# Interface edits in a nanobody against an MmcQ/YjbR family protein

The target is an MmcQ/YjbR family DNA-binding protein from an unclassified Salinibacterium.

Target sequence: MLAPALETVLDDLPGAQPSYPFGPGTRVYKVGGRIFALCSDRGTSISLKCDPIESEGLRRAFPGITPGYHLNKQHWITVALDGNVPEDLVLELTASSYRLVFNALTRAQRAWVLANPHD

Starting nanobody, numbered sequentially along the chain: EVQLVESGGGLVQTGDSLRLSCAASGSTSGIRSMAWFRQAPGKQRELVARVTLAGLELYADFAKVRFTISRDTAKQTVYLQMSSLRPEDTAVYYCAVRISSSWYWGQGTQVTVSS

Every structure and binding effect described here is a computational prediction, not a measurement.

## Round 1: Arg32Gly

Arg32Gly removes a CDR1 side chain that lies against target Thr8 and Asp12. The variant is predicted to bind better than the starting nanobody and becomes the working design. Gly32 only grazes Asp12, while binder Arg50 and Arg98 gain salt bridges to target Asp119. Losing the arginine may relieve crowding of positive charge around Asp12.

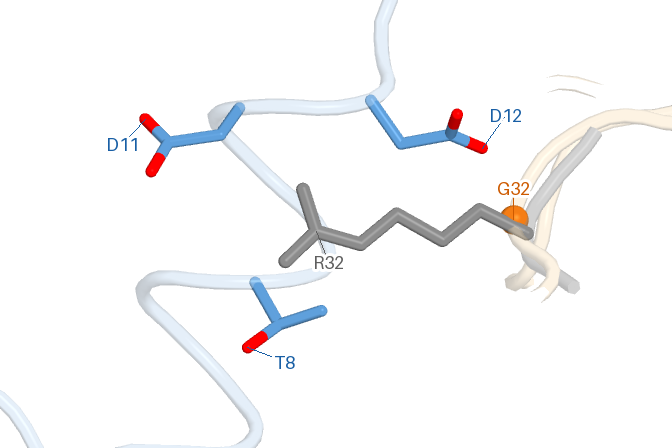
Arg32Gly beside target Thr8, Asp11 and Asp12, with the old residue gray, the new one orange and the target blue. In every panel, a dashed line is a polar contact in that particular model; some don't hold up in repeat predictions, and the text doesn't count them.

## Round 2: Tyr59Phe

Tyr59Phe takes the hydroxyl from a CDR2 residue that brushes target Leu114. Predicted binding after the edit is about the same, and the working design keeps tyrosine. Phenylalanine makes the same marginal contact, suggesting that the hydroxyl contributes little.

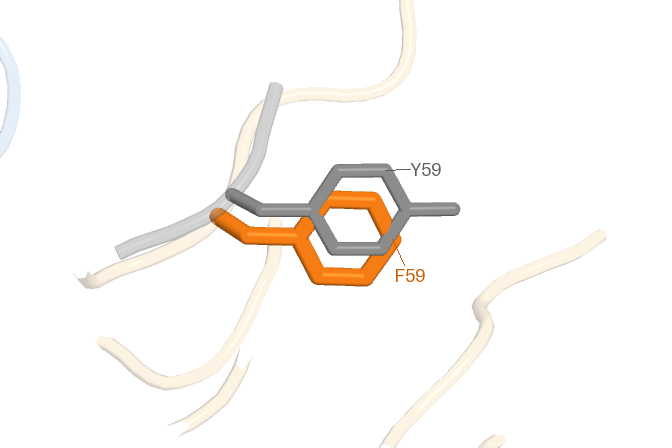
Tyr59Phe, with no target residue near enough to draw.

## Round 3: Leu56Tyr

Leu56Tyr enlarges a CDR2 side chain resting on target Tyr98 and Arg99. The edit greatly reduces predicted binding and is discarded. The variant cannot be placed reliably on the target, perhaps because the rigid ring lacks room against this helix.

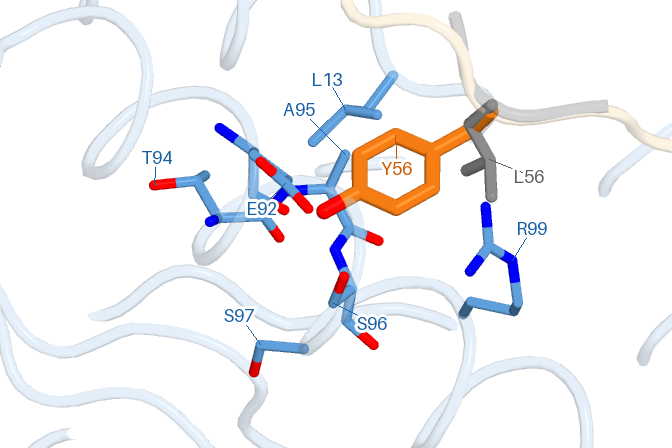
Leu56Tyr laid onto the earlier pose, near target Leu13, Ala95, Ser96 and Arg99.

## Round 4: Arg98Gly

Arg98Gly removes a CDR3 side chain that hydrogen-bonds to the backbone of target Asp11 and forms salt bridges with Asp12 and Asp119. The binder's modelled hold loosens, so arginine stays.

Glycine makes no lasting contact, and the pose shifts. Binder Ser33 and Arg50 lose their hydrogen bonds to target Asp12, bonding instead to Asp119 and the Val113 backbone, respectively. Arg98 probably helps keep these neighbors aligned on Asp12.

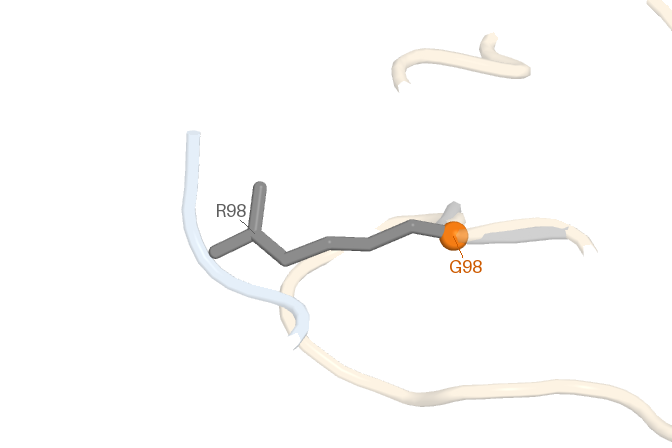
Arg98Gly, with the old binder laid onto the new pose and no target residue close enough to show.

## Round 5: Leu58Val

Leu58Val shortens a CDR2 side chain seated among target Pro14, Tyr98, Phe102 and Leu114. The computed effect on binding is unfavorable, and leucine is retained. Valine reaches only Phe102 and Leu114, so it probably underfills this hydrophobic patch. Binder Leu53 also loses its packing against target Asp12, and binder Trp103 its contacts with target Pro117.

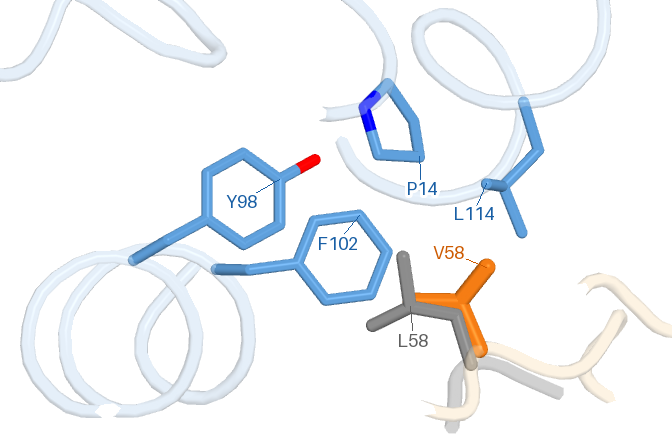
Leu58Val among target Pro14, Tyr98, Phe102 and Leu114.

## Round 6: Leu58Pro

Leu58Pro replaces the same leucine on the hydrophobic patch with a compact, cyclic residue. The variant is predicted to be a poorer binder than the working design and is set aside.

Proline keeps only target Leu114. Binder Leu56 gains contact with target Ala95, but binder Ala54 leaves target Val9, and binder Trp103 loses its hydrogen bond to target Pro117. As with valine, insufficient reach is a plausible cause.

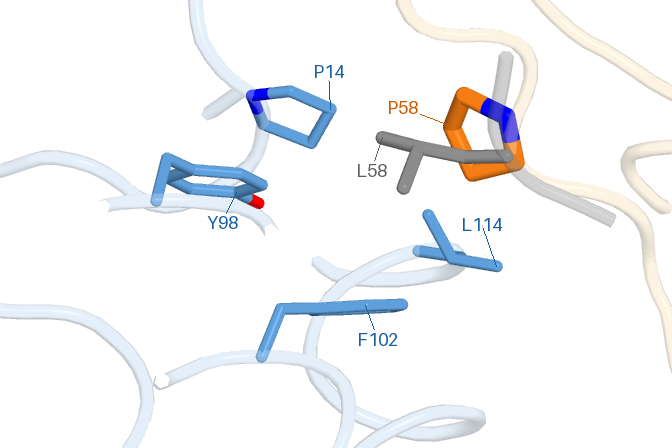
Leu58Pro with target Pro14, Tyr98, Phe102 and Leu114.

## Round 7: Thr52Val

Thr52Val exchanges a hydroxyl for a methyl in a CDR2 residue that skims target Asp12, Leu13 and Pro14. Binding is predicted to be stronger, and the edit joins the working design. Val52 settles against Pro14, whose nonpolar ring probably suits a methyl better than a hydroxyl.

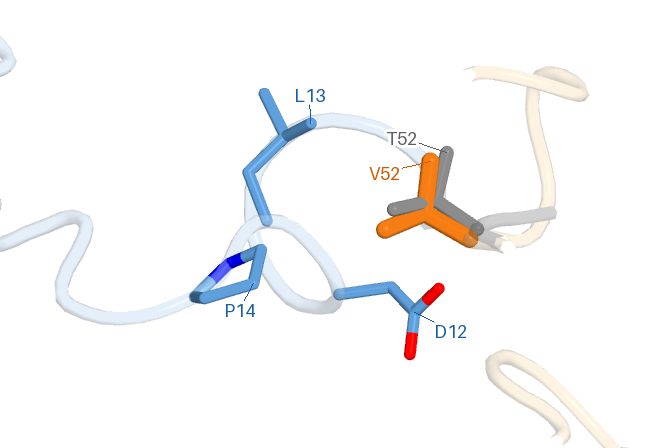
Thr52Val beside target Asp12, Leu13 and Pro14.

## Round 8: Ser102Gln

Ser102Gln lengthens a CDR3 residue with no persistent target contact. It does essentially nothing to predicted binding and is not carried forward. Glutamine also finds no stable partner, which suggests a peripheral position.

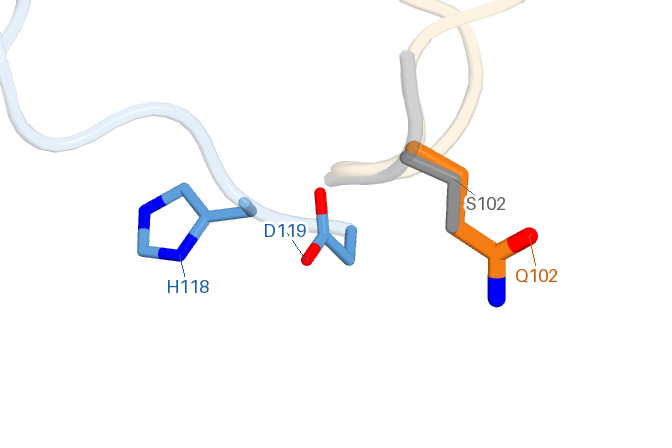
Ser102Gln with target His118 and Asp119.

## Round 9: Val52Tyr

Val52Tyr puts an aromatic ring where the binder's valine meets target Pro14. The modelled hold loosens sharply, and valine remains. No dependable pose emerges, so the cause is uncertain, but the space may admit only a small side chain.

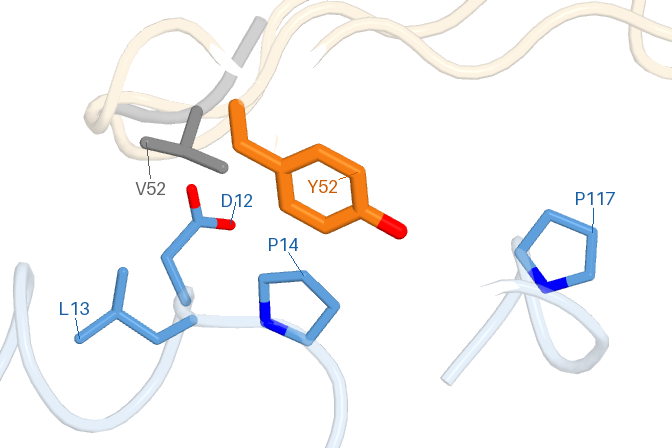
Val52Tyr near target Asp12, Leu13, Pro14 and Pro117.

## Round 10: Ser33Gln

Ser33Gln extends a CDR1 residue that hydrogen-bonds to target Asp12 through both backbone and side chain. The predicted effect is strongly unfavorable, so serine is kept.

Gln33 retains the backbone bond, but its side chain now bonds to the Asp12 backbone and touches target Pro14. Binder Arg50 trades its bonds to Asp12 for contacts with target Leu114 and Asn116, and binder Leu53 leaves target Val9. The longer side chain appears to displace Arg50 from its charged partner.

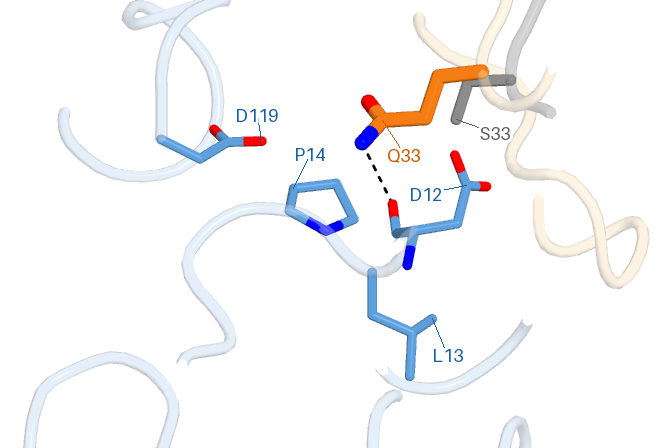
Ser33Gln with target Asp12, Leu13, Pro14 and Asp119.

## Round 11: Arg50Val

Arg50Val replaces the CDR2 arginine that forms a salt bridge with target Asp12, hydrogen-bonds to its backbone and lies against Pro14. The variant is expected to bind far more poorly than the working design and is dropped. Valine scarcely reaches Pro14 and can form neither polar interaction. New contacts between binder Arg98 and target His118 apparently cannot compensate.

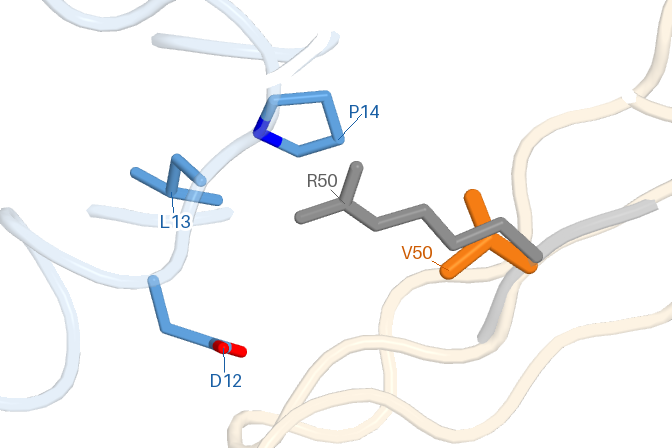
Arg50Val beside target Asp12, Leu13 and Pro14.

## Round 12: Leu58Phe

Leu58Phe enlarges the binder residue lying among target Pro14, Tyr98, Phe102 and Leu114. Computed binding is stronger, and the working design adopts the edit.

Phe58 keeps these partners and adds target Arg99, which also gains a hydrogen bond with the backbone of binder Glu57. Framework Asp61 stops packing against target Arg107. The broad ring probably fills the patch more completely, consistent with the losses for valine and proline.

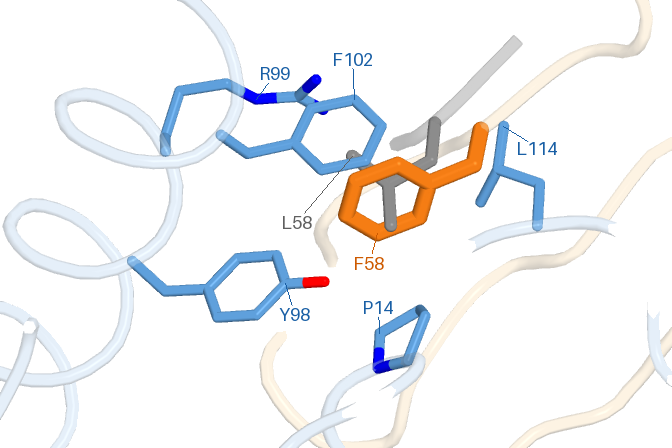
Leu58Phe among target Pro14, Tyr98, Arg99, Phe102 and Leu114.

## Round 13: Phe58Asp

Phe58Asp substitutes a short acid for the ring covering the target's hydrophobic patch and Arg99. It reduces predicted binding severely, and phenylalanine stays. The complex has no well-defined arrangement. Burying a carboxylate on this surface is probably costly, even with Arg99 nearby.

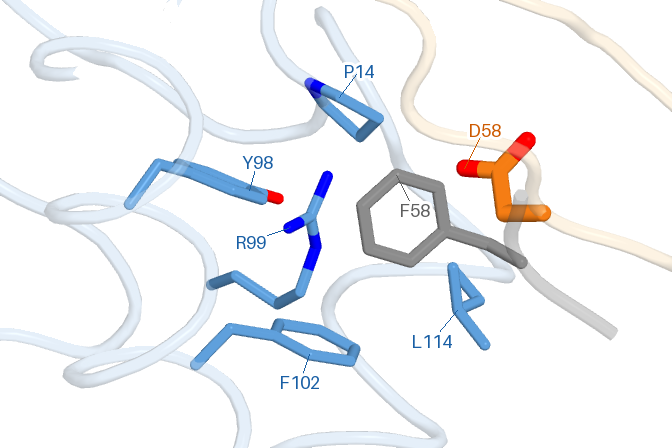
Phe58Asp with target Pro14, Tyr98, Arg99, Phe102 and Leu114.

## Round 14: Phe58Lys

Phe58Lys replaces the same ring on that patch with a flexible, positively charged side chain. The binder's predicted hold loosens greatly, and the edit is discarded. Again the pose is unresolved. Losses with both charges suggest that the site needs nonpolar bulk.

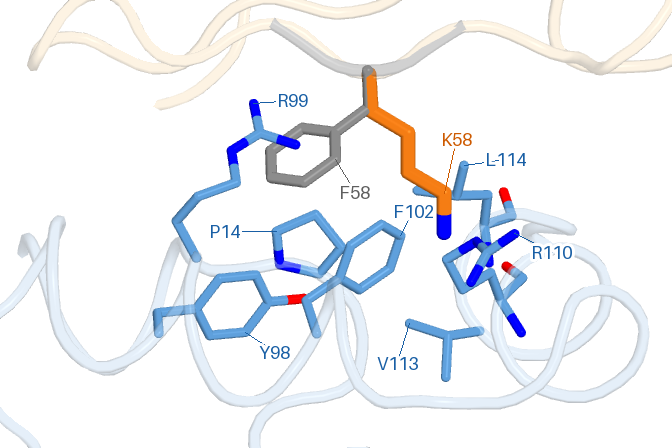
Phe58Lys laid onto the earlier pose, near target Pro14, Tyr98, Arg99, Phe102 and Leu114.

## Round 15: Leu53Pro

Leu53Pro alters a CDR2 residue that rests on target Thr8, Val9 and Asp12 and hydrogen-bonds to Asp12 through its own backbone. The computed effect is highly unfavorable, so leucine remains. Pro53 only grazes Asp12, and binder Val52 loses its packing against target Pro14. Proline's lack of an amide hydrogen and its shorter reach probably both contribute.

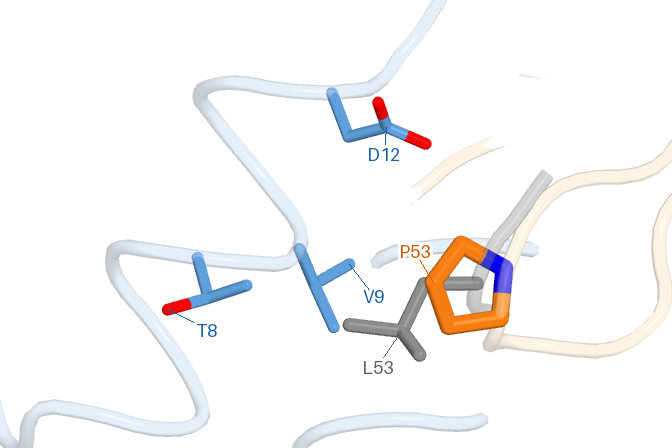
Leu53Pro beside target Thr8, Val9 and Asp12.

## Round 16: Val52Thr

Val52Thr restores the starting residue where the binder's valine contacts target Pro14. The variant is predicted to bind less well than the working design, which keeps valine. Threonine still lies against Pro14, so the contacts alone do not explain the loss. The cost of partly burying a hydroxyl would fit both this result and round 7.

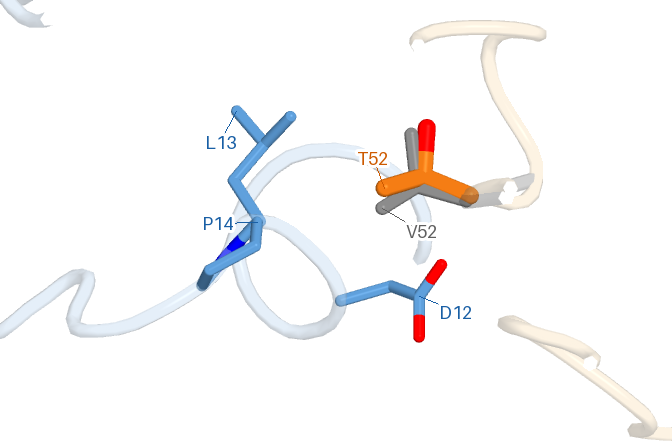
Val52Thr with target Asp12, Leu13 and Pro14.

## Round 17: Trp103His

Trp103His shrinks a CDR3 residue that has no consistent target contact in the current working design. Predicted binding is much weaker, and tryptophan is retained.

His103 brushes target His118, while binder Arg98 gains a salt bridge to target Asp11 and a hydrogen bond to His118. Binder Arg50 loses its contacts with the target's Asp12 backbone and Pro14, and binder Leu53 leaves target Val9. Tryptophan may therefore act indirectly, by supporting the binding loops.

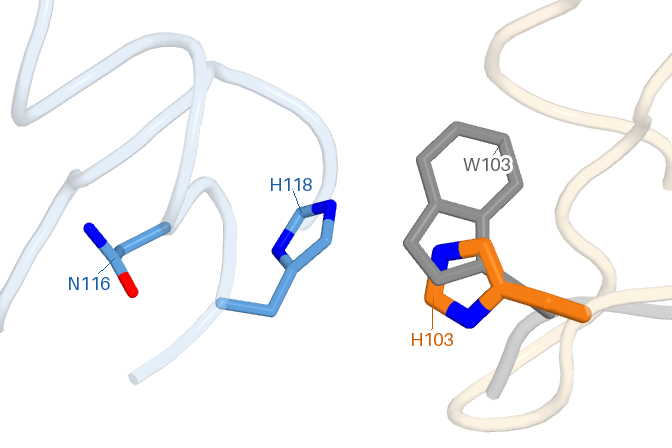
Trp103His near target Asn116 and His118.

## Round 18: Val52Lys

Val52Lys introduces a long, charged side chain in place of the valine against target Pro14. It greatly reduces predicted binding and is not adopted. No reliable placement is found. Both size and polarity may be responsible, in keeping with tyrosine and threonine here.

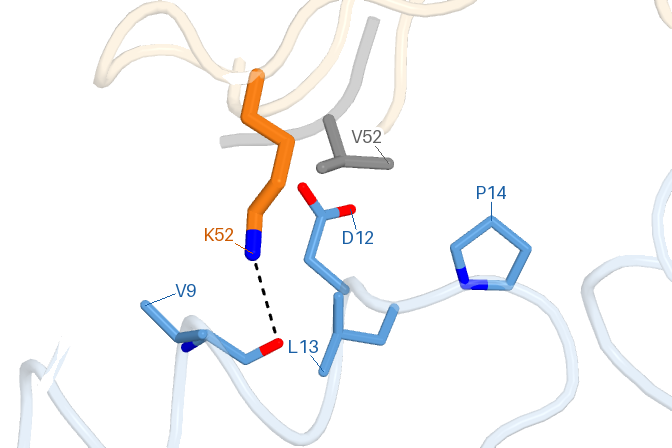
Val52Lys with target Val9, Asp12, Leu13 and Pro14.

## The final design and what the target favors

The best design carries Arg32Gly/Thr52Val/Leu58Phe. Its interface is confidently modelled, and it is predicted to bind far better than the starting nanobody.

Final sequence: EVQLVESGGGLVQTGDSLRLSCAASGSTSGIGSMAWFRQAPGKQRELVARVVLAGLEFYADFAKVRFTISRDTAKQTVYLQMSSLRPEDTAVYYCAVRISSSWYWGQGTQVTVSS

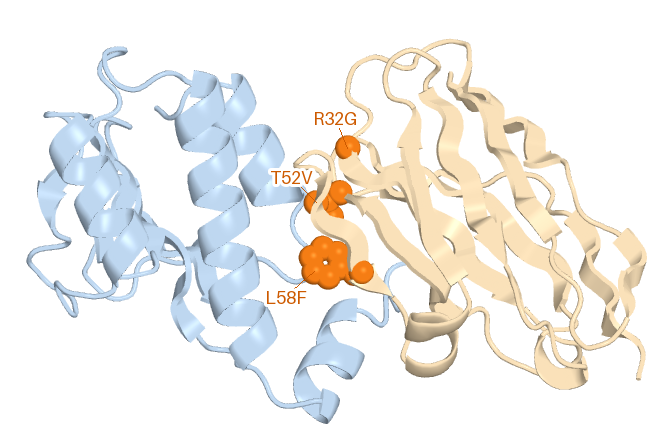
The final complex, with the target pale blue, the binder pale orange and side chains that differ from the start as orange spheres.

The predictions favor a binder that surrounds target Asp12 with polar partners: a small serine at 33, arginines at 50 and 98, and the backbone of Leu53, whose side chain also covers target Thr8 and Val9. Beside this network, glycine is preferred to arginine at binder position 32.

They also favor nonpolar side chains sized to the adjoining surface: valine at 52 against target Pro14, and phenylalanine at 58 across target Pro14, Tyr98, Arg99, Phe102 and Leu114. Leucine is preferred to tyrosine at binder position 56, and tryptophan to histidine at 103, despite its lack of a lasting contact.

On these predictions, a binder should avoid bulk or polarity at 52, small or charged residues at 58, glutamine at 33, proline at 53, and the loss of either arginine that pairs with target Asp12.